# Substitutions in a nanobody designed against a Clostridium perfringens XkdX family protein

Target, XkdX family protein: MAYELCKFQIQGGNYNKKEMEENLILFKMTNQLTSQQYLELYNMINPVVIAQPKVEESNVVVTPTETKVIEPQA

Starting nanobody, numbered sequentially along the chain: EVQLLESGGGEVQPGGSLRLSCAASGFTLSNYPMSWYRQAPGKQREWVSVIGFYGLTVYAESVKGRFTISRDNAKNTLYLQMSSLRAEDTAVYYCARFDYGDLDIYWLSWGQGTLVTVKP

All structures and binding changes came from computational modelling, and none was measured.

Design 1. Proline in place of Tyr100, in the nanobody's CDR3 loop, was predicted to bind more weakly than the starting sequence. The tyrosine had rested against target Ile25, and the variant could not be placed reliably. Proline both removes the aromatic ring and restricts the backbone, and either effect could have been responsible.

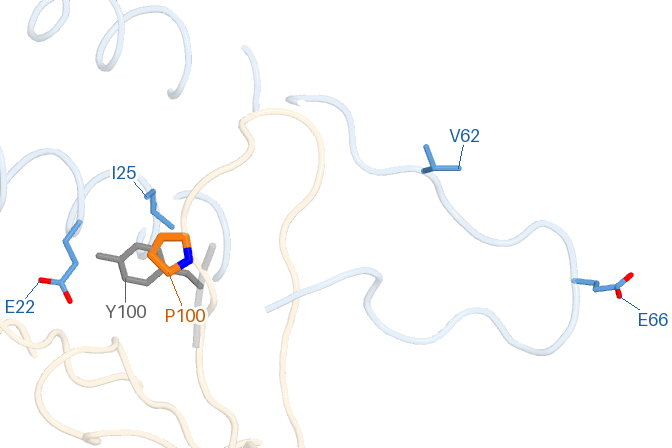
Proline (orange) in place of Tyr100 (gray), with target residues including Glu22 and Ile25 in blue. In every panel, a dashed line is a polar contact in that particular model; the discussion ignores those that don't recur across predictions.

Design 2. Valine in place of Leu103 in CDR3 left predicted binding about the same. Leucine had made a backbone hydrogen bond to target Tyr38 and lain against target Tyr42. The shorter valine packed against Tyr38 in a shifted pose, apparently an even exchange.

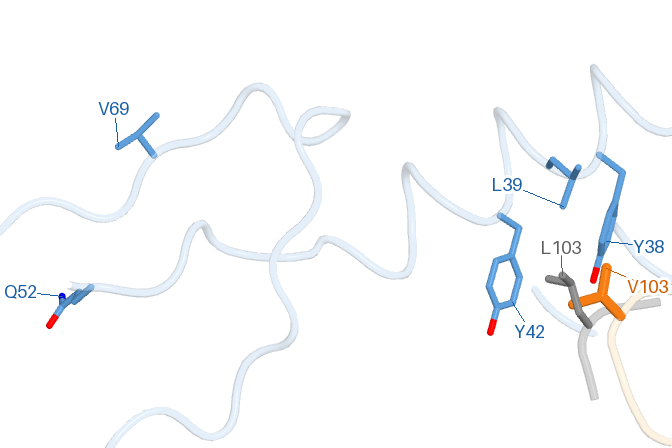
Valine in place of Leu103, with target Tyr38, Leu39 and Tyr42.

Design 3. With tyrosine in place of Pro33 in CDR1, the nanobody was predicted to bind more weakly. Proline had only grazed target Glu22 and Leu26, and no dependable pose emerged with tyrosine. There may have been too little room beside the target helix for a large ring.

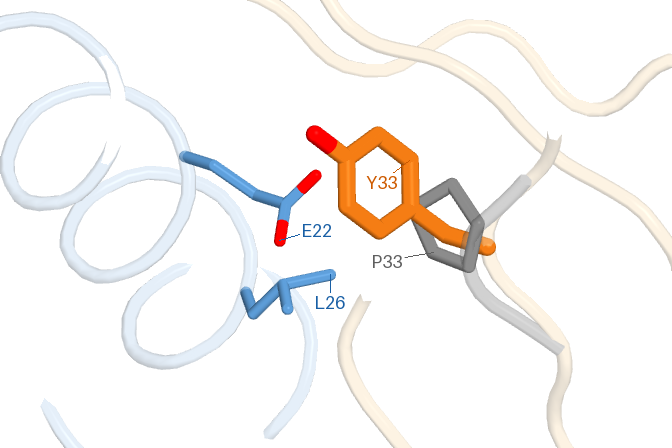
Tyrosine in place of Pro33, overlaid on the parent pose, with target Glu22 and Leu26.

Design 4. Tyrosine in place of Gly101 in CDR3 made little difference to predicted binding. Where glycine had lacked stable contacts, tyrosine hydrogen-bonded to target Glu22 and packed against Glu22, Ile25 and Met29. However, the pose moved: nanobody Phe53 and Tyr54 lost their backbone hydrogen bonds to Glu22, and nanobody Phe98 left Ile25. The gains and losses seemingly cancelled.

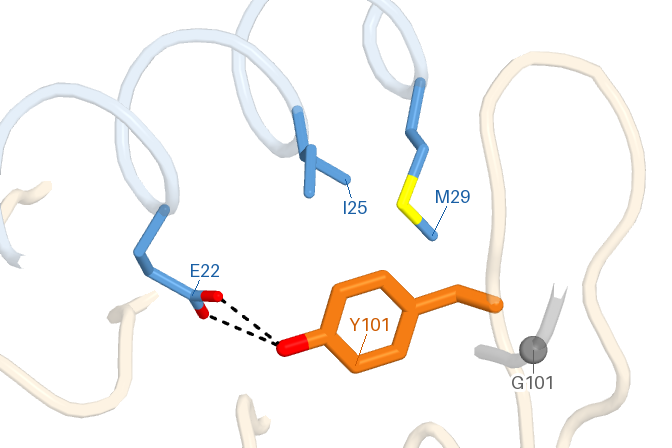
Tyrosine in place of Gly101, with target Glu22, Ile25 and Met29.

Design 5. Phenylalanine in place of Asp99 in CDR3 was predicted to bind about as tightly as the parent sequence. Neither residue engaged the target steadily. A shift brought nanobody Ile105 and Trp107 onto target Met29, perhaps offsetting the loss of nanobody Phe98's packing against target Ile25 and nanobody Asp104's salt bridge with target Lys28.

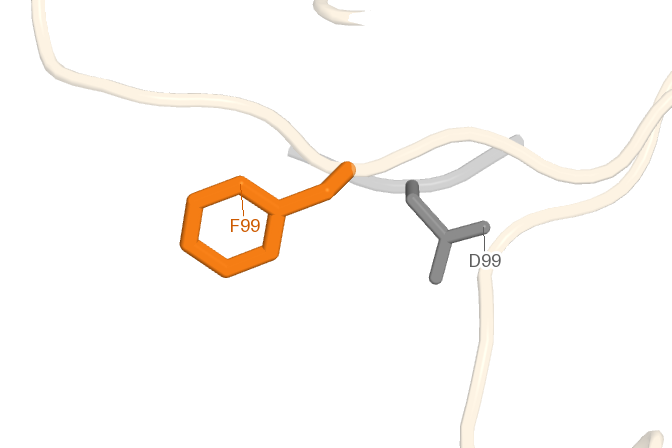
Phenylalanine in place of Asp99, with no target residue near enough to draw.

Design 6. Leucine in place of Ile105 in CDR3 had no clear effect on predicted binding. Neither isomer held a contact with the target, although the pose changed and nanobody Phe98 came away from target Leu26.

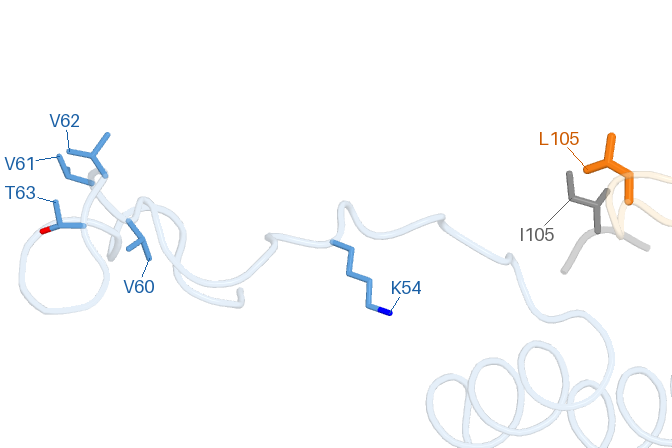
Leucine in place of Ile105, with target Lys54 and Val60 to Thr63.

Design 7. Threonine in place of Tyr54 in CDR2 gave a nanobody predicted to bind more weakly. Tyrosine had lain across target Lys18, Glu19 and Glu22, with a backbone hydrogen bond to Glu22, whereas the variant's position was uncertain. A short threonine probably could not cover these long charged side chains as the ring had.

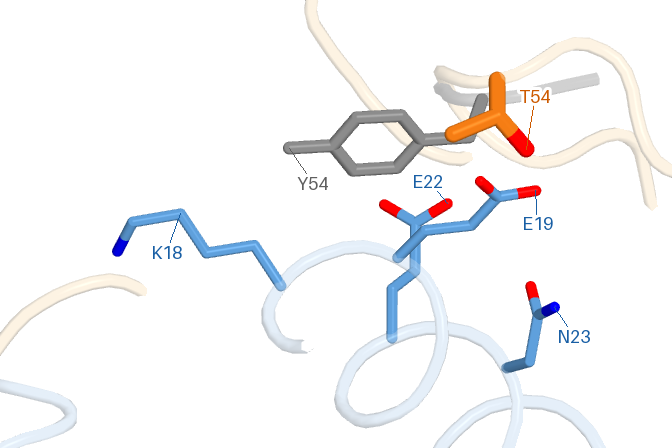
Threonine in place of Tyr54, overlaid on the parent pose, with target Lys18, Glu19, Glu22 and Asn23.

Design 8. With isoleucine in place of Val58 in CDR2, the nanobody was predicted to bind more tightly. Valine had contacted target Phe27 and Gln32, while isoleucine met Leu26, Phe27 and Thr30. Its extra carbon plausibly filled this largely nonpolar patch of helix better, although the accompanying shift cost nanobody Leu103 its packing against target Tyr42. This design became the parent sequence.

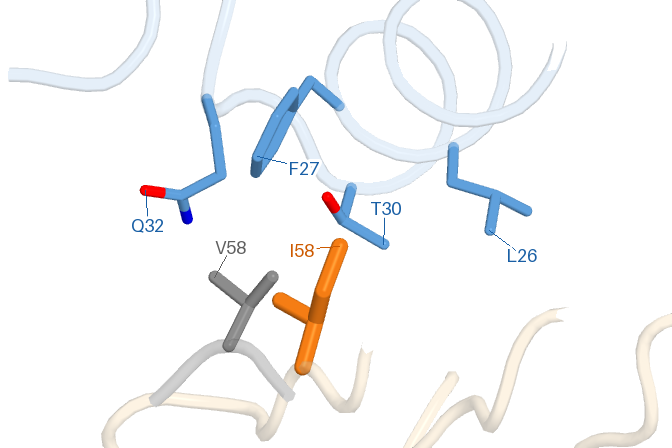
Isoleucine in place of Val58, with target Leu26, Phe27, Thr30 and Gln32.

Design 9. Phenylalanine in place of Gly52 in CDR2, combined with tyrosine in place of Phe98 in CDR3, was predicted to bind far more weakly. Gly52 had brushed target Glu22 and Leu26, and Phe98 had covered target Ile25, Leu26 and Met29. No reliable complex was obtained. Crowding at position 52 or a hydroxyl against nonpolar surface at position 98 could each have contributed.

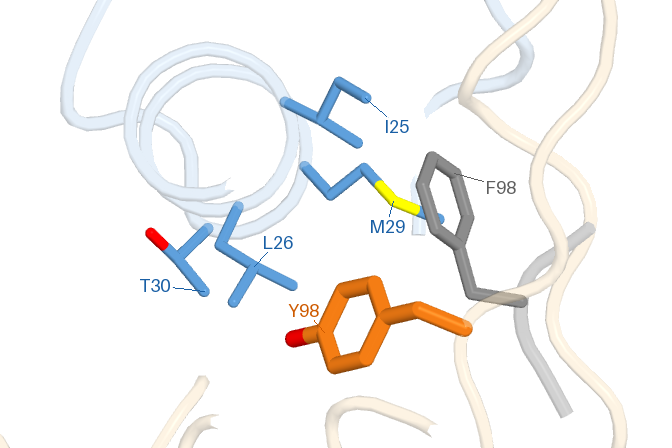
Tyrosine in place of Phe98, with target Ile25, Leu26, Met29 and Thr30.

Design 10. A nanobody with asparagine in place of Leu56 in CDR2 and serine in place of Trp107 in CDR3 was predicted to bind much more weakly. Its pose was unresolved. Leu56 had nestled against target Asn23, Leu26 and Phe27, so lost hydrophobic packing was a likely cause. Trp107 had made no lasting target contact but might have supported its own loop, and the two effects were not separated.

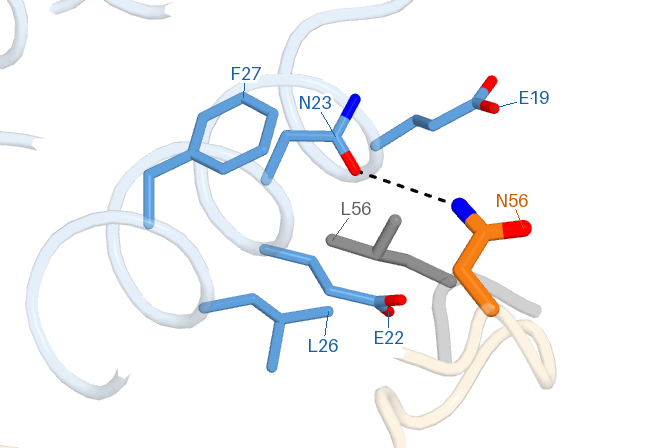
Asparagine in place of Leu56, with target residues including Asn23, Leu26 and Phe27.

Design 11. Alanine in place of Leu103 left predicted binding essentially unchanged. In this parent sequence leucine only skimmed target Ile25 and Tyr42, and alanine touched Ile25 and Tyr38 just as lightly, so there was probably little packing to lose.

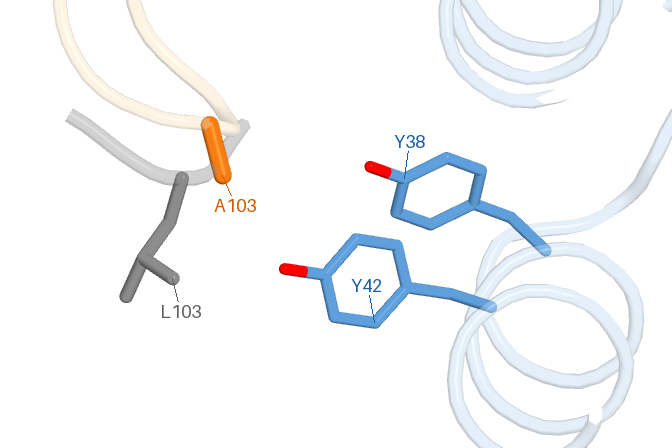
Alanine in place of Leu103, with target Tyr38 and Tyr42.

Design 12. Arginine in place of Phe53 in CDR2 gave a nanobody predicted to bind far more tightly. Arginine kept the backbone hydrogen bond to target Glu22 and added packing and a salt bridge with the same residue. This charge pairing, unavailable to phenylalanine, probably explained the gain. As the pose adjusted, nanobody Pro33 settled against Glu22 and nanobody Tyr54 lost its backbone hydrogen bond to it. The substitution joined Ile58 in the parent sequence.

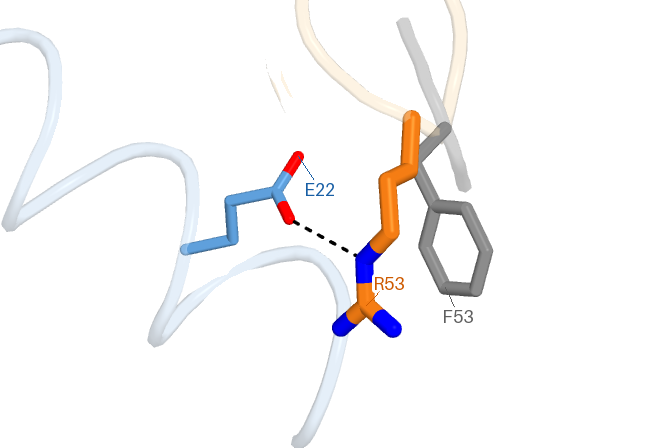
Arginine in place of Phe53, with target Glu22.

Design 13. With leucine in place of Tyr54 and aspartate in place of Phe98, the nanobody was predicted to bind far more weakly. The substitutions removed one ring from target Lys18, Glu19 and Glu22 and another from target Ile25, Leu26 and Met29, leaving no trustworthy pose. Burying a charge against the latter, nonpolar patch would likely be costly, but neither substitution was tested alone.

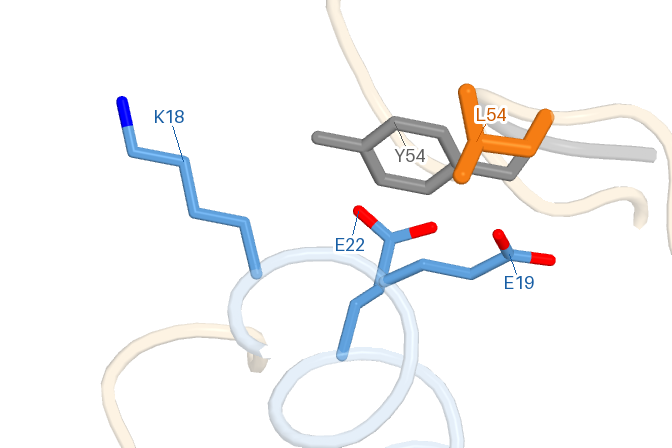
Leucine in place of Tyr54, overlaid on the parent pose, with target Lys18, Glu19 and Glu22.

Design 14. Alanine in place of Leu103, now alongside Arg53, was predicted to bind much like the parent sequence. The pose moved, but neither side chain made consistent contact with the target.

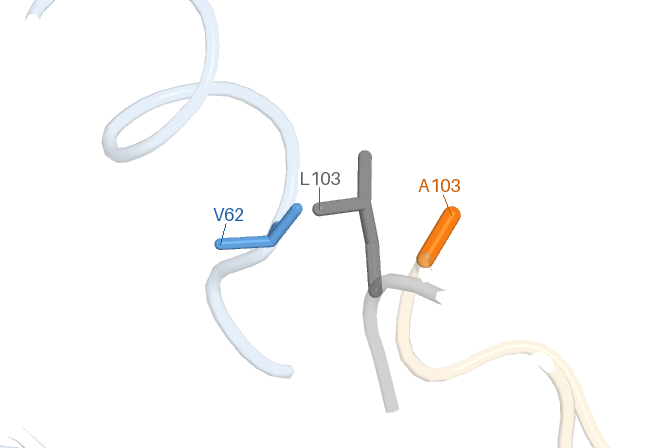
Alanine in place of Leu103, with target Val62.

Design 15. Proline in place of Leu108 in CDR3 scarcely altered predicted binding. Neither residue held on to the target, yet the pose shifted. Nanobody Asp104 lost its salt bridge with target Lys28 and its packing against Tyr38, and nanobody Phe98 left target Leu26. Only a contact between nanobody Ile105 and target Met29 was gained, so the contacts did not fully explain the even result.

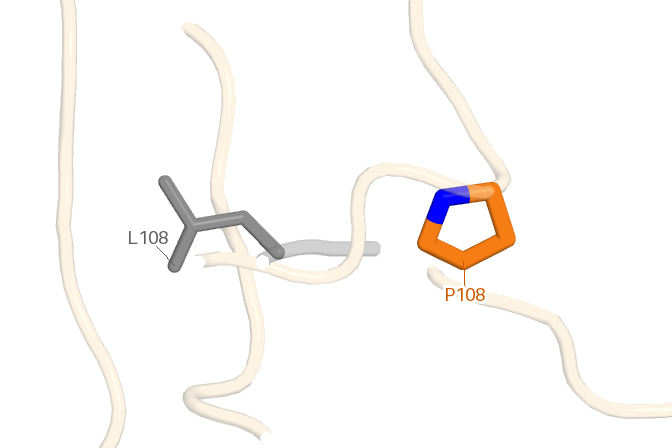
Proline in place of Leu108, with no target residue near enough to draw.

Design 16. With isoleucine in place of Phe98, the nanobody was predicted to bind more tightly. Phenylalanine had reached target Ile25, Leu26 and Met29, and isoleucine retained only Met29. In the new pose, however, nanobody Leu103 regained its backbone hydrogen bond to target Tyr38 and its packing against Tyr42. The smaller, still hydrophobic side chain may have let CDR3 sit more favorably. Ile98 was carried into the parent sequence.

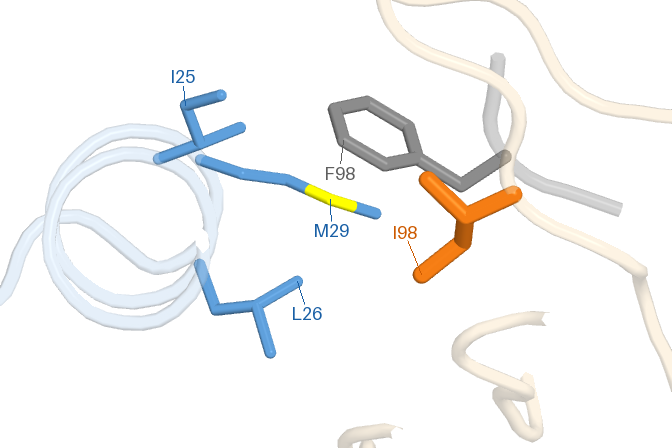
Isoleucine in place of Phe98, with target Ile25, Leu26 and Met29.

Design 17. Glutamate in place of Gly101, together with alanine in place of Leu103, was predicted to bind more tightly. Glycine had grazed target Ile25, and glutamate found no steady partner. Position 103 exchanged its hydrogen bond to target Tyr38 and its contact with Tyr42 for packing against Ile25, Lys28 and Tyr38, while nanobody Pro33 moved off target Glu22. The small alanine may have allowed a closer approach, but alone it had been neutral in earlier parent sequences, so neither substitution could be credited separately. Both were kept.

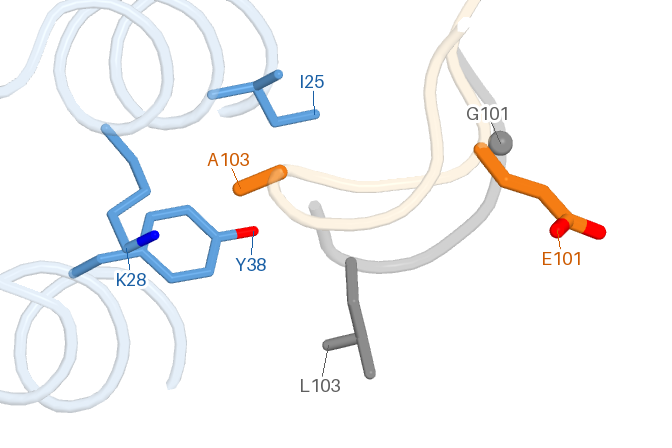
Glutamate in place of Gly101 and alanine in place of Leu103, with target Ile25, Lys28 and Tyr38.

Design 18. Asparagine in place of Asp102 in CDR3 produced no appreciable change in predicted binding. Both residues made only glancing contact with target Ile25 and Met29, suggesting that the charge mattered little there.

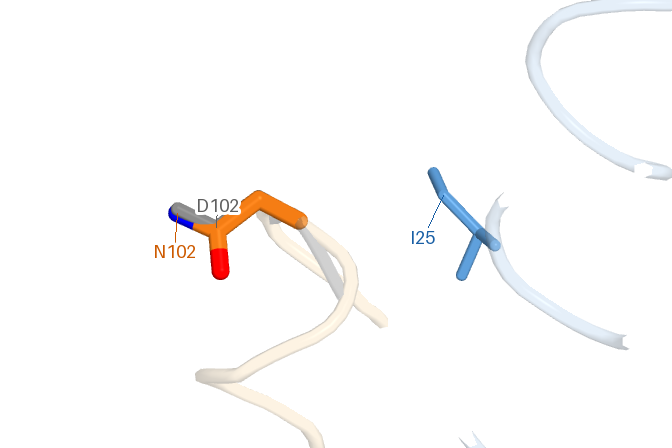
Asparagine in place of Asp102, with target Ile25.

The best sequence overall was design 17, carrying Arg53, Ile58, Ile98, Glu101 and Ala103. Its interface was modelled with confidence, and it was predicted to bind far more tightly than the starting nanobody.

Final nanobody: EVQLLESGGGEVQPGGSLRLSCAASGFTLSNYPMSWYRQAPGKQREWVSVIGRYGLTIYAESVKGRFTISRDNAKNTLYLQMSSLRAEDTAVYYCARIDYEDADIYWLSWGQGTLVTVKP

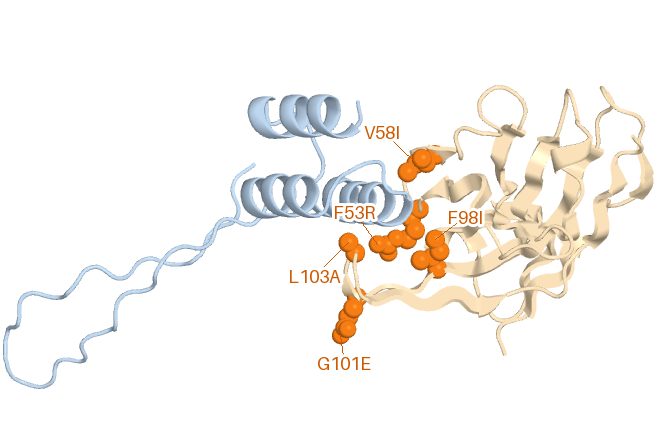
The final complex, with the target pale blue, the nanobody pale orange and side chains differing from the start as orange spheres.

The predictions favored hydrophobic cover for the target's helical patch of Ile25, Leu26, Phe27 and Met29, supplied by nanobody Leu56, Ile58, Ile98, Tyr100 and Tyr106, with framework Trp47 against target Thr30. Complementary charges flanked this core. Nanobody Arg53, paired with target Glu22, gave the largest predicted gain, whereas the salt bridge from nanobody Asp104 to target Lys28 could be lost without a net penalty. Elsewhere on the nanobody, the predictions favored keeping tyrosine at positions 54 and 100, a compact residue at 33, and alanine at 103 together with glutamate at 101. They disfavored a bulky ring at 33, a short polar residue at 54 and proline at 100. Less certainly, because the substitutions came in pairs, they also argued against bulk at 52 and polar or charged groups at 56 and 98.